# Design review: a minibinder for a WYL domain-containing protein

Target, a WYL domain-containing protein: MTLPPAEIDALVLGLRWVAARTEPALAEAARDALVRIAHVLPAARREALRDSGLRVGPSRTTAKVPAARLQAVREAVSAQQRLRFGYEDAHGQRSERIVWPFALAYFDEVPMLAAWCESREDFRHFRLDRIRQVRALEDRYLVPRATLLRRWQKAQGITPDWLDRS

Starting binder: NADDELDPAEFRALMREHMERARAAGRPADGPFAGFVFIMPPSDEVHREDLAESPEGFRRFMRRAVRRQRRRLRR

Predicted starting complex, target first:
């Protein structure tokens, strides 16, 4: 099976974005993936990608999130593990949350976690700069991430036609 | 809004504001280069039967699932 050139271009640009915008562990994985993809491309195609004008602009993020926190949250999303963390509201009040994380959104201002919140009994979004003392809990949560994501997408009005179609 | 978390409507408002700012700066408003990306899991057809039709029905489904999760851990 061979990917069309446009699909390869999309993958490479996406990987360059990840390498530029994410925490060190994921950024390194993205750079490694770029190297592996380059090794399977025809020589002319490799040269076109190196000389491409396609670049990722600098981040405009105004909030700092420790790399370890971002990595822990991303890993919990990937492993479908419940997360426990303290969450600090705008008034400095802390509350403890247990959530079922299913998506991580990288906004320019701050990364945001989408999760089902046990105490709120609803989907909630958490700013990563307000999360404290994050730790993953036990094995996988019982409701699949794909189910949570589909219901969340319906509530948001986001069309799933490019990712959720099977 | 600066509460302790964002509900779906607040999240949509944040996304809309973000897209407006990107458009004013002359950047594309609707691509991954508008300043955000989701990590989206692959589609899983096995999960179709897990969906309740209404938001209230889904909340009840999730309440039961959370109780089962907690019971499993207390063993």
């Amino acid at each position: 099976m061979t990917l069309p050139p446009a699909e390869i271009d999309a993958l490479v640009l996406g990987l360059r974005w990840v390498a530029a915008r994410t925490e060190p562990a994921l950024a390194e994985a993205a750079r490694d993936a770029l190297v592996r993809i380059a090794h399977v491309l025809p020589a002319a195609r490799r040269e076109a990608l190196r000389d491409s004008g396609l670049r990722v602009g600098p981040s405009r993020t105004t909030a700092k999130v420790p790399a370890a926190r971002l990595q822990a949250v991303r890993e919990a999303v990937s492993a479908q593990q419940r997360l426990r963390f303290g969450y600090e509201d705008a008034h400095g009040q802390r509350s403890e949350r247990i959530v079922w994380p299913f998506a991580l959104a990288y906004f320019d201002e701050v990364p945001m976690l989408a999760a089902w919140c046990e105490s709120r009994e609803d989907f909630r979004h958490f700013r990563l700069d307000r999360i404290r003392q994050v730790r993953a809990l036990e094995d996988r949560y019982l409701v699949p991430r794909a189910t949570l994501l589909r219901r969340w997408q319906k509530a948001q009005g986001i069309t799933p036609d490019w990712l959720d179609r099977s | 809004n600066a509460d302790d978390e964002l509900d779906p409507a607040e999240f949509r408002a944040l996304m809309r504001e973000h897209m407006e700012r990107a458009r004013a700066a002359g950047r594309p408003a609707d691509g991954p280069f508008a300043g955000f990306v989701f990590i989206m899991p692959p589609s899983d057809e096995v999960h179709r039967e897990d969906l309740a039709e209404s938001p209230e029905g889904f909340r009840r489904f999730m309440r039961r699932a959370v109780r089962r999760q907690r019971r499993r851990l207390r063993r």

All structures and binding outcomes here are predictions, with no experimental measurements behind them.

## Round 1: Q69Y

One would expect the Q69Y variant to bind far more weakly than the starting design. Q69, in the binder's third helix, lies against target R82, W100, Y141 and L142 and hydrogen-bonds to the L142 backbone. The tyrosine variant cannot be placed reliably on the target, so its contacts are unknown. A rigid ring may be too bulky for this site. The starting design remains the current lead.

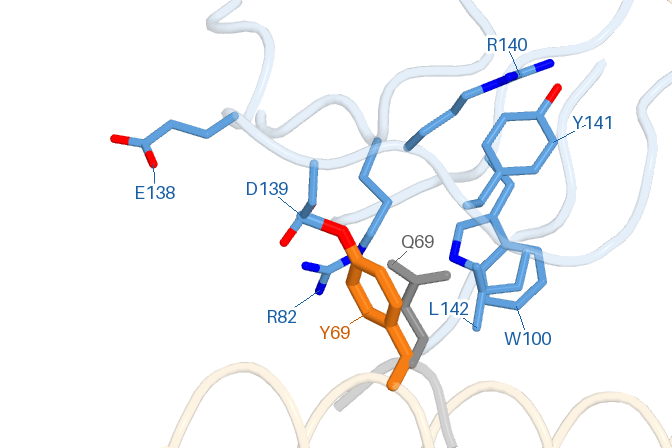
Binder Q69Y near target R82, W100, Y141 and L142, with the old side chain gray, the new one orange and target residues blue. Dashes in these pictures mark polar contacts in a single prediction; the text goes by what most predictions agree on, which may be fewer bonds.

## Round 2: E53L

The E53L mutant looks like an improvement in predicted binding. Binder loop residue E53 only grazes target R151, whereas L53 hydrogen-bonds to it through its backbone. Binder L51 gains contacts with target R150 and R151, and binder V46 with target A146, while binder H18 loses its packing against target E109. Since the new bond uses the backbone, leucine probably helps by changing how this stretch sits. E53L is carried forward.

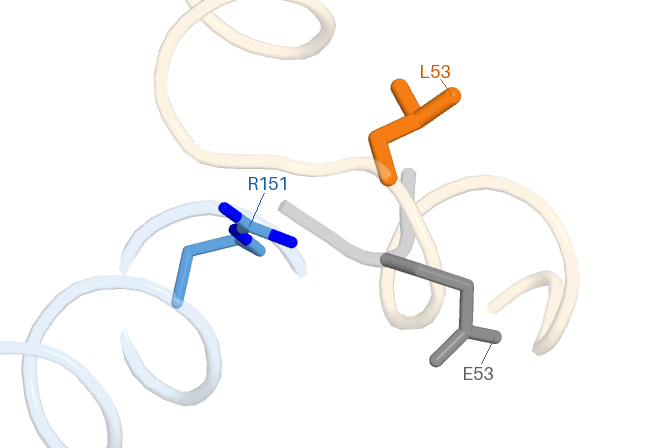
Binder E53L beside target R151.

## Round 3: P41E and F58E

With P41E and F58E in place, the target is predicted to be engaged far worse than by the current lead. Binder loop residue P41 rests against target S78 and R145, and F58, in the third helix, against target W116, F123 and R151. The variant yields no trustworthy bound structure. Burying carboxylates where nonpolar rings sat is probably costly, though neither mutation can be blamed alone. Both are dropped.

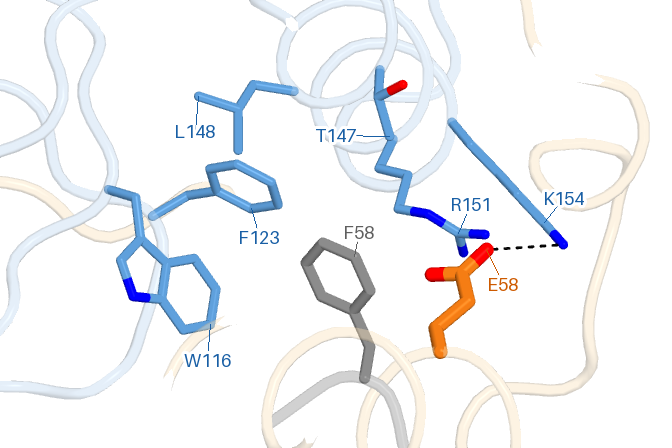
Binder F58E among target W116, F123, L148 and R151.

## Round 4: L73H

With L73H included, the binder is expected to track the current lead closely. L73, near the end of the third helix, contacts target D139, while histidine only brushes target R82, L137 and D139. This peripheral packing seems to contribute little. The lead keeps L73.

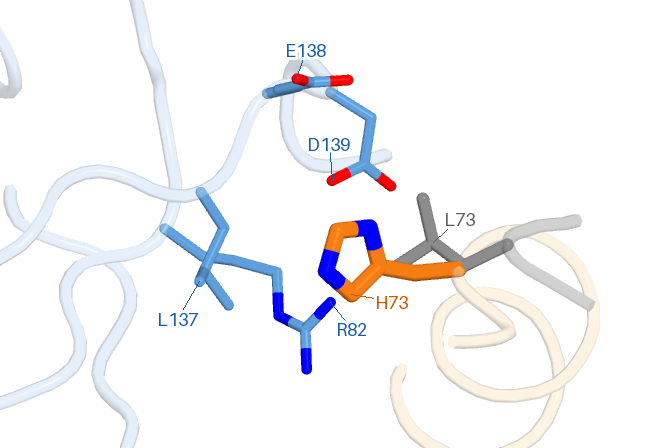
Binder L73H near target R82, L137, E138 and D139.

## Round 5: L14Y

Set against the current lead, L14Y is predicted to bind better. L14, in the binder's first helix, scarcely reaches target F107. Tyrosine lies against target F107 and M112 and hydrogen-bonds to target E109, and binder P8 gains a backbone hydrogen bond to target Q156. The larger ring plausibly covers a hydrophobic patch that leucine leaves open. L14Y joins the lead.

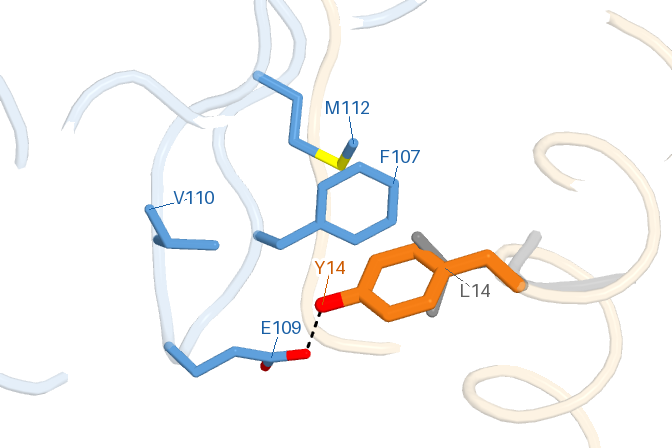
Binder L14Y with target F107, E109, V110 and M112.

## Round 6: I39Y

I39Y, when placed in the current lead, shifts predicted binding favorably. I39, on the binder's strand, pairs its backbone with target L104 and touches target Y106. Tyrosine preserves both contacts, adds packing against target R74, V77 and L104, and hydrogen-bonds to R74. Binder M40 also gains target W152, while binder P41 loses target S78. The benefit likely comes from covering more surface with the strand pairing intact. I39Y is kept.

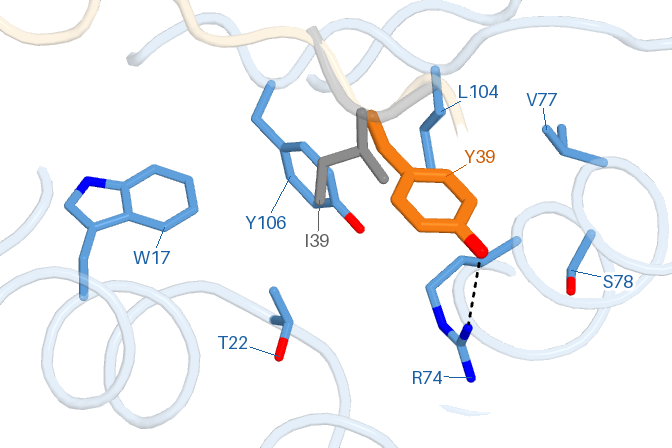
Binder I39Y among target R74, V77, L104 and Y106.

## Round 7: F36Y and P41A

One would expect the variant with F36Y and P41A to bind far more weakly than the current lead. Binder strand position 36 contacts target F107 with either ring. Binder P41 sits against target V77 and R145, whereas alanine offers only a backbone hydrogen bond to R145. New contacts from binder R21 to target E109 and binder R68 to target L142 do not compensate. Losing proline's packing and rigidity is a plausible cause, but the added hydroxyl at position 36 cannot be excluded. Neither mutation is kept.

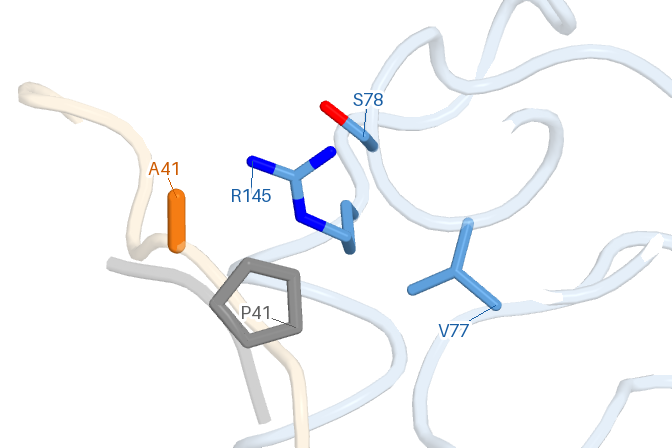
Binder P41A beside target V77, S78 and R145.

## Round 8: D50A and F61Y

The mutant carrying D50A and F61Y looks like a step forward in the predictions. D50, in the binder's second helix, makes marginal contact with target R151, while A50 forms a backbone hydrogen bond to it. Neighboring binder L51 gains packing against target T147. In the third helix, position 61 meets target V143 with either ring. The contacts suggest a better seated second helix, but the two effects are not separated. Both mutations enter the lead.

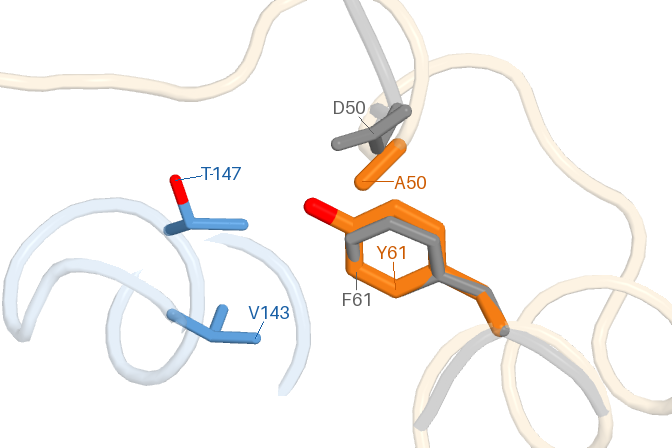
Binder D50A and F61Y with target V143 and T147.

## Round 9: E45D

With E45D in place, the modelled binder engages the target about as well as the current lead. Either acidic side chain at this loop position rests against target P144, so the extra methylene appears unimportant. E45 stays.

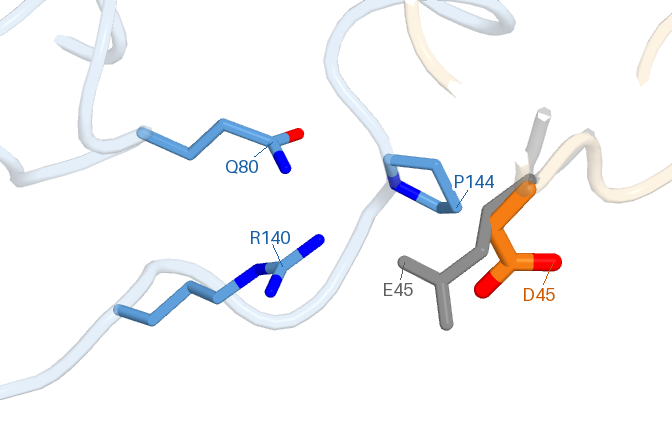
Binder E45D near target Q80, R140 and P144.

## Round 10: H18M

A binder that includes H18M is predicted to roughly match the current lead. Methionine keeps this first-helix position against target F107 but loses histidine's hydrogen bond to target E109. Binder R21 and R27 gain salt bridges to target E109 and D108, respectively. Meanwhile, binder M15 loses target I158, and binder G35 loses its backbone bond to target D108. These changes may offset one another. H18 is retained.

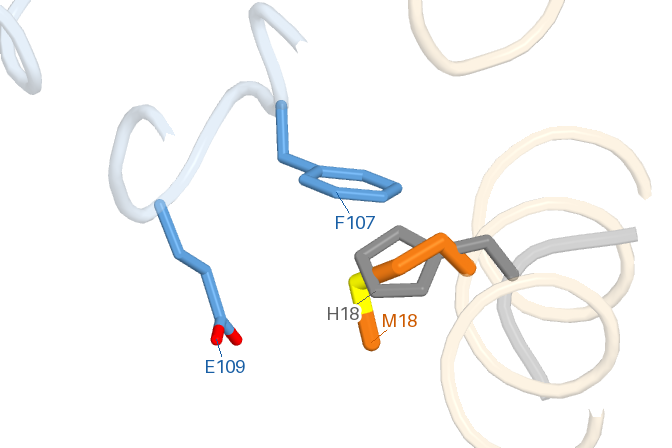
Binder H18M beside target F107 and E109.

## Round 11: E5Y and V46T

Set against the current lead, E5Y with V46T is predicted to bind worse. E5, in the binder's N-terminal loop, forms salt bridges with target R97, R120 and R124. Tyrosine contacts all three and hydrogen-bonds to two, but carries no charge. Binder loop position 46 only skims the target as either valine or threonine. Lost charge pairing is therefore the likelier cause, despite a new salt bridge from binder R21 to target E109, although E5Y is not tested alone. Both mutations are dropped.

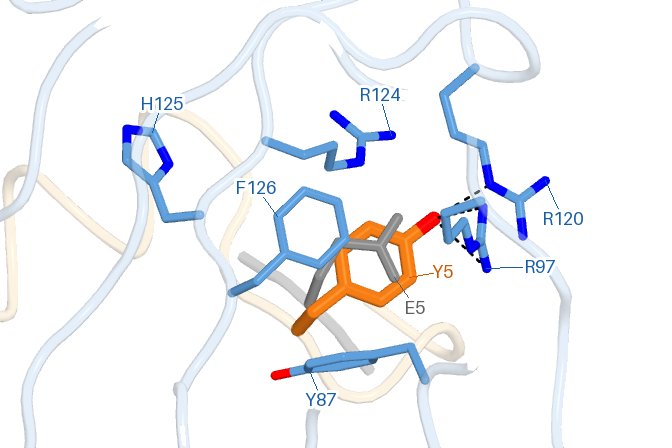
Binder E5Y among target Y87, R97, R120, R124 and F126.

## Round 12: Y14F and H18Q

Y14F and H18Q, when placed in the current lead, leave predicted binding about where it was. In the first helix, F14 still covers target F107 and M112 but cannot hydrogen-bond to target E109. Binder Q18 reproduces histidine's contacts with target F107 and E109. As in round 10, binder R21 and R27 gain salt bridges and G35 loses its backbone bond. This suggests that the ring at position 14 matters more than its hydroxyl. The lead is unchanged.

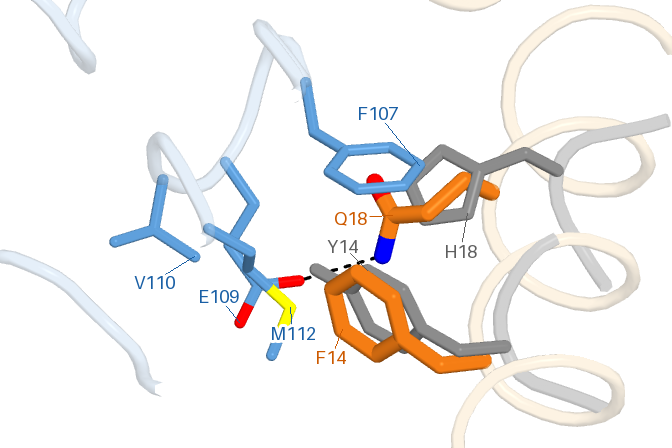
Binder Y14F and H18Q with target F107, E109, V110 and M112.

## Round 13: Q69M

One would expect the Q69M variant to bind about as tightly as the current lead. Methionine gives up glutamine's hydrogen bonds to the backbone of target R140 and L142, but preserves its packing and adds target D139. Taken with round 1, this suggests that a slim, flexible shape matters more here than polarity. Q69 stays.

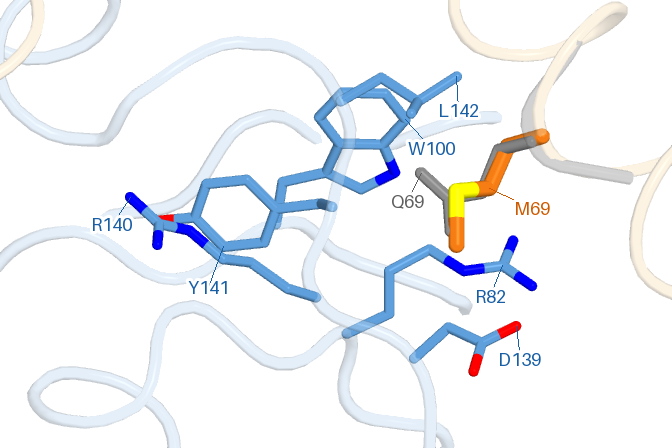
Binder Q69M among target R82, W100, D139, Y141 and L142.

## Round 14: V46P

The V46P mutant looks like a wash in predicted binding. Proline turns this loop position's glancing contacts with target A146 and T147 into packing. Binder S43 gains target R145 while binder E45 loses target P144, so the loop may simply trade contacts. V46 is retained.

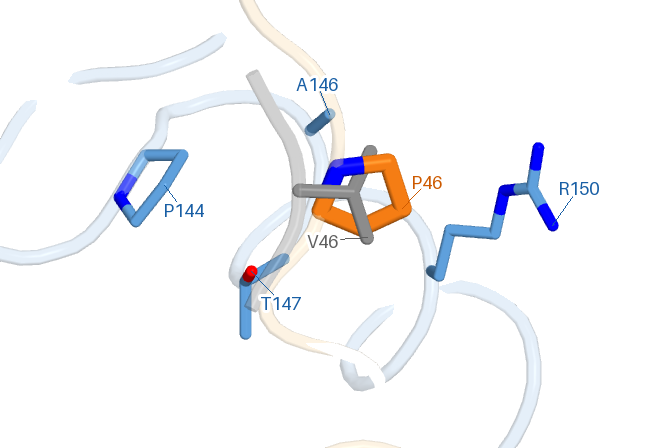
Binder V46P near target P144, A146, T147 and R150.

## Round 15: Y61H

With Y61H in place, the target is predicted to be engaged about as well as by the current lead. The smaller ring on the third helix nearly loses touch with target V143. Elsewhere, binder M40 gains target P160, and binder R48 approaches the like-charged target R150. Close packing at position 61 seems dispensable. The lead keeps Y61.

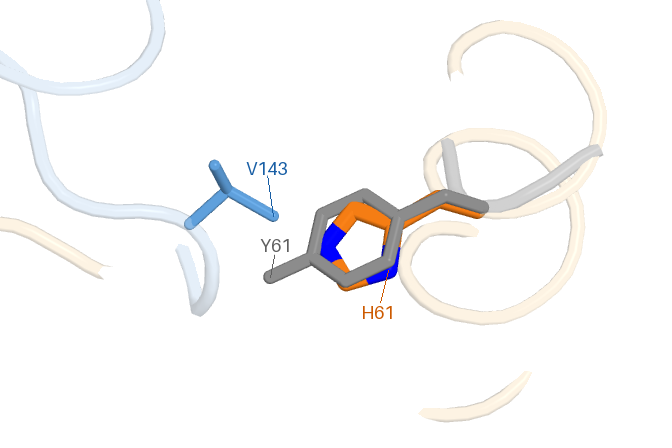
Binder Y61H beside target V143.

## The resulting design

The best design carries L14Y, I39Y, D50A, E53L and F61Y, and is predicted to bind far better than the start, with a confidently modelled interface.

Final binder: NADDELDPAEFRAYMREHMERARAAGRPADGPFAGFVFYMPPSDEVHREALALSPEGFRRYMRRAVRRQRRRLRR

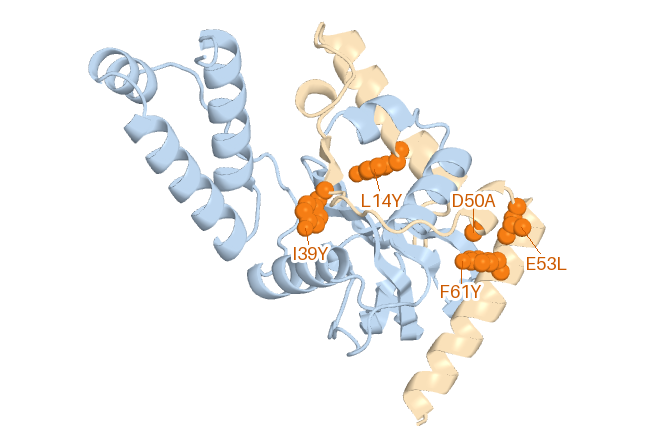
The final complex, with the target pale blue, the binder pale orange and side chains that differ from the start as orange spheres.

## What this target wants

The predictions favor aromatic side chains at binder position 14, against target F107 and M112, and at position 39, against target R74, V77 and L104, with the strand pairing preserved. They also favor an acid at binder position 5, facing target R97, R120 and R124. Near target R151, the preferred designs have nonpolar residues at binder positions 50 and 53 and hydrogen-bond through the backbone, so a nearby arginine does not always call for an acid.

Binder position 69 appears to need a slim side chain such as glutamine or methionine, and tyrosine should be avoided there. Keeping binder F36, P41 and F58 is prudent, as is avoiding acids at 41 and 58, though this evidence, like that for positions 5 and 50, comes from paired mutations. Binder positions 18, 45, 46, 61 and 73 each tolerate a single substitution with little predicted change.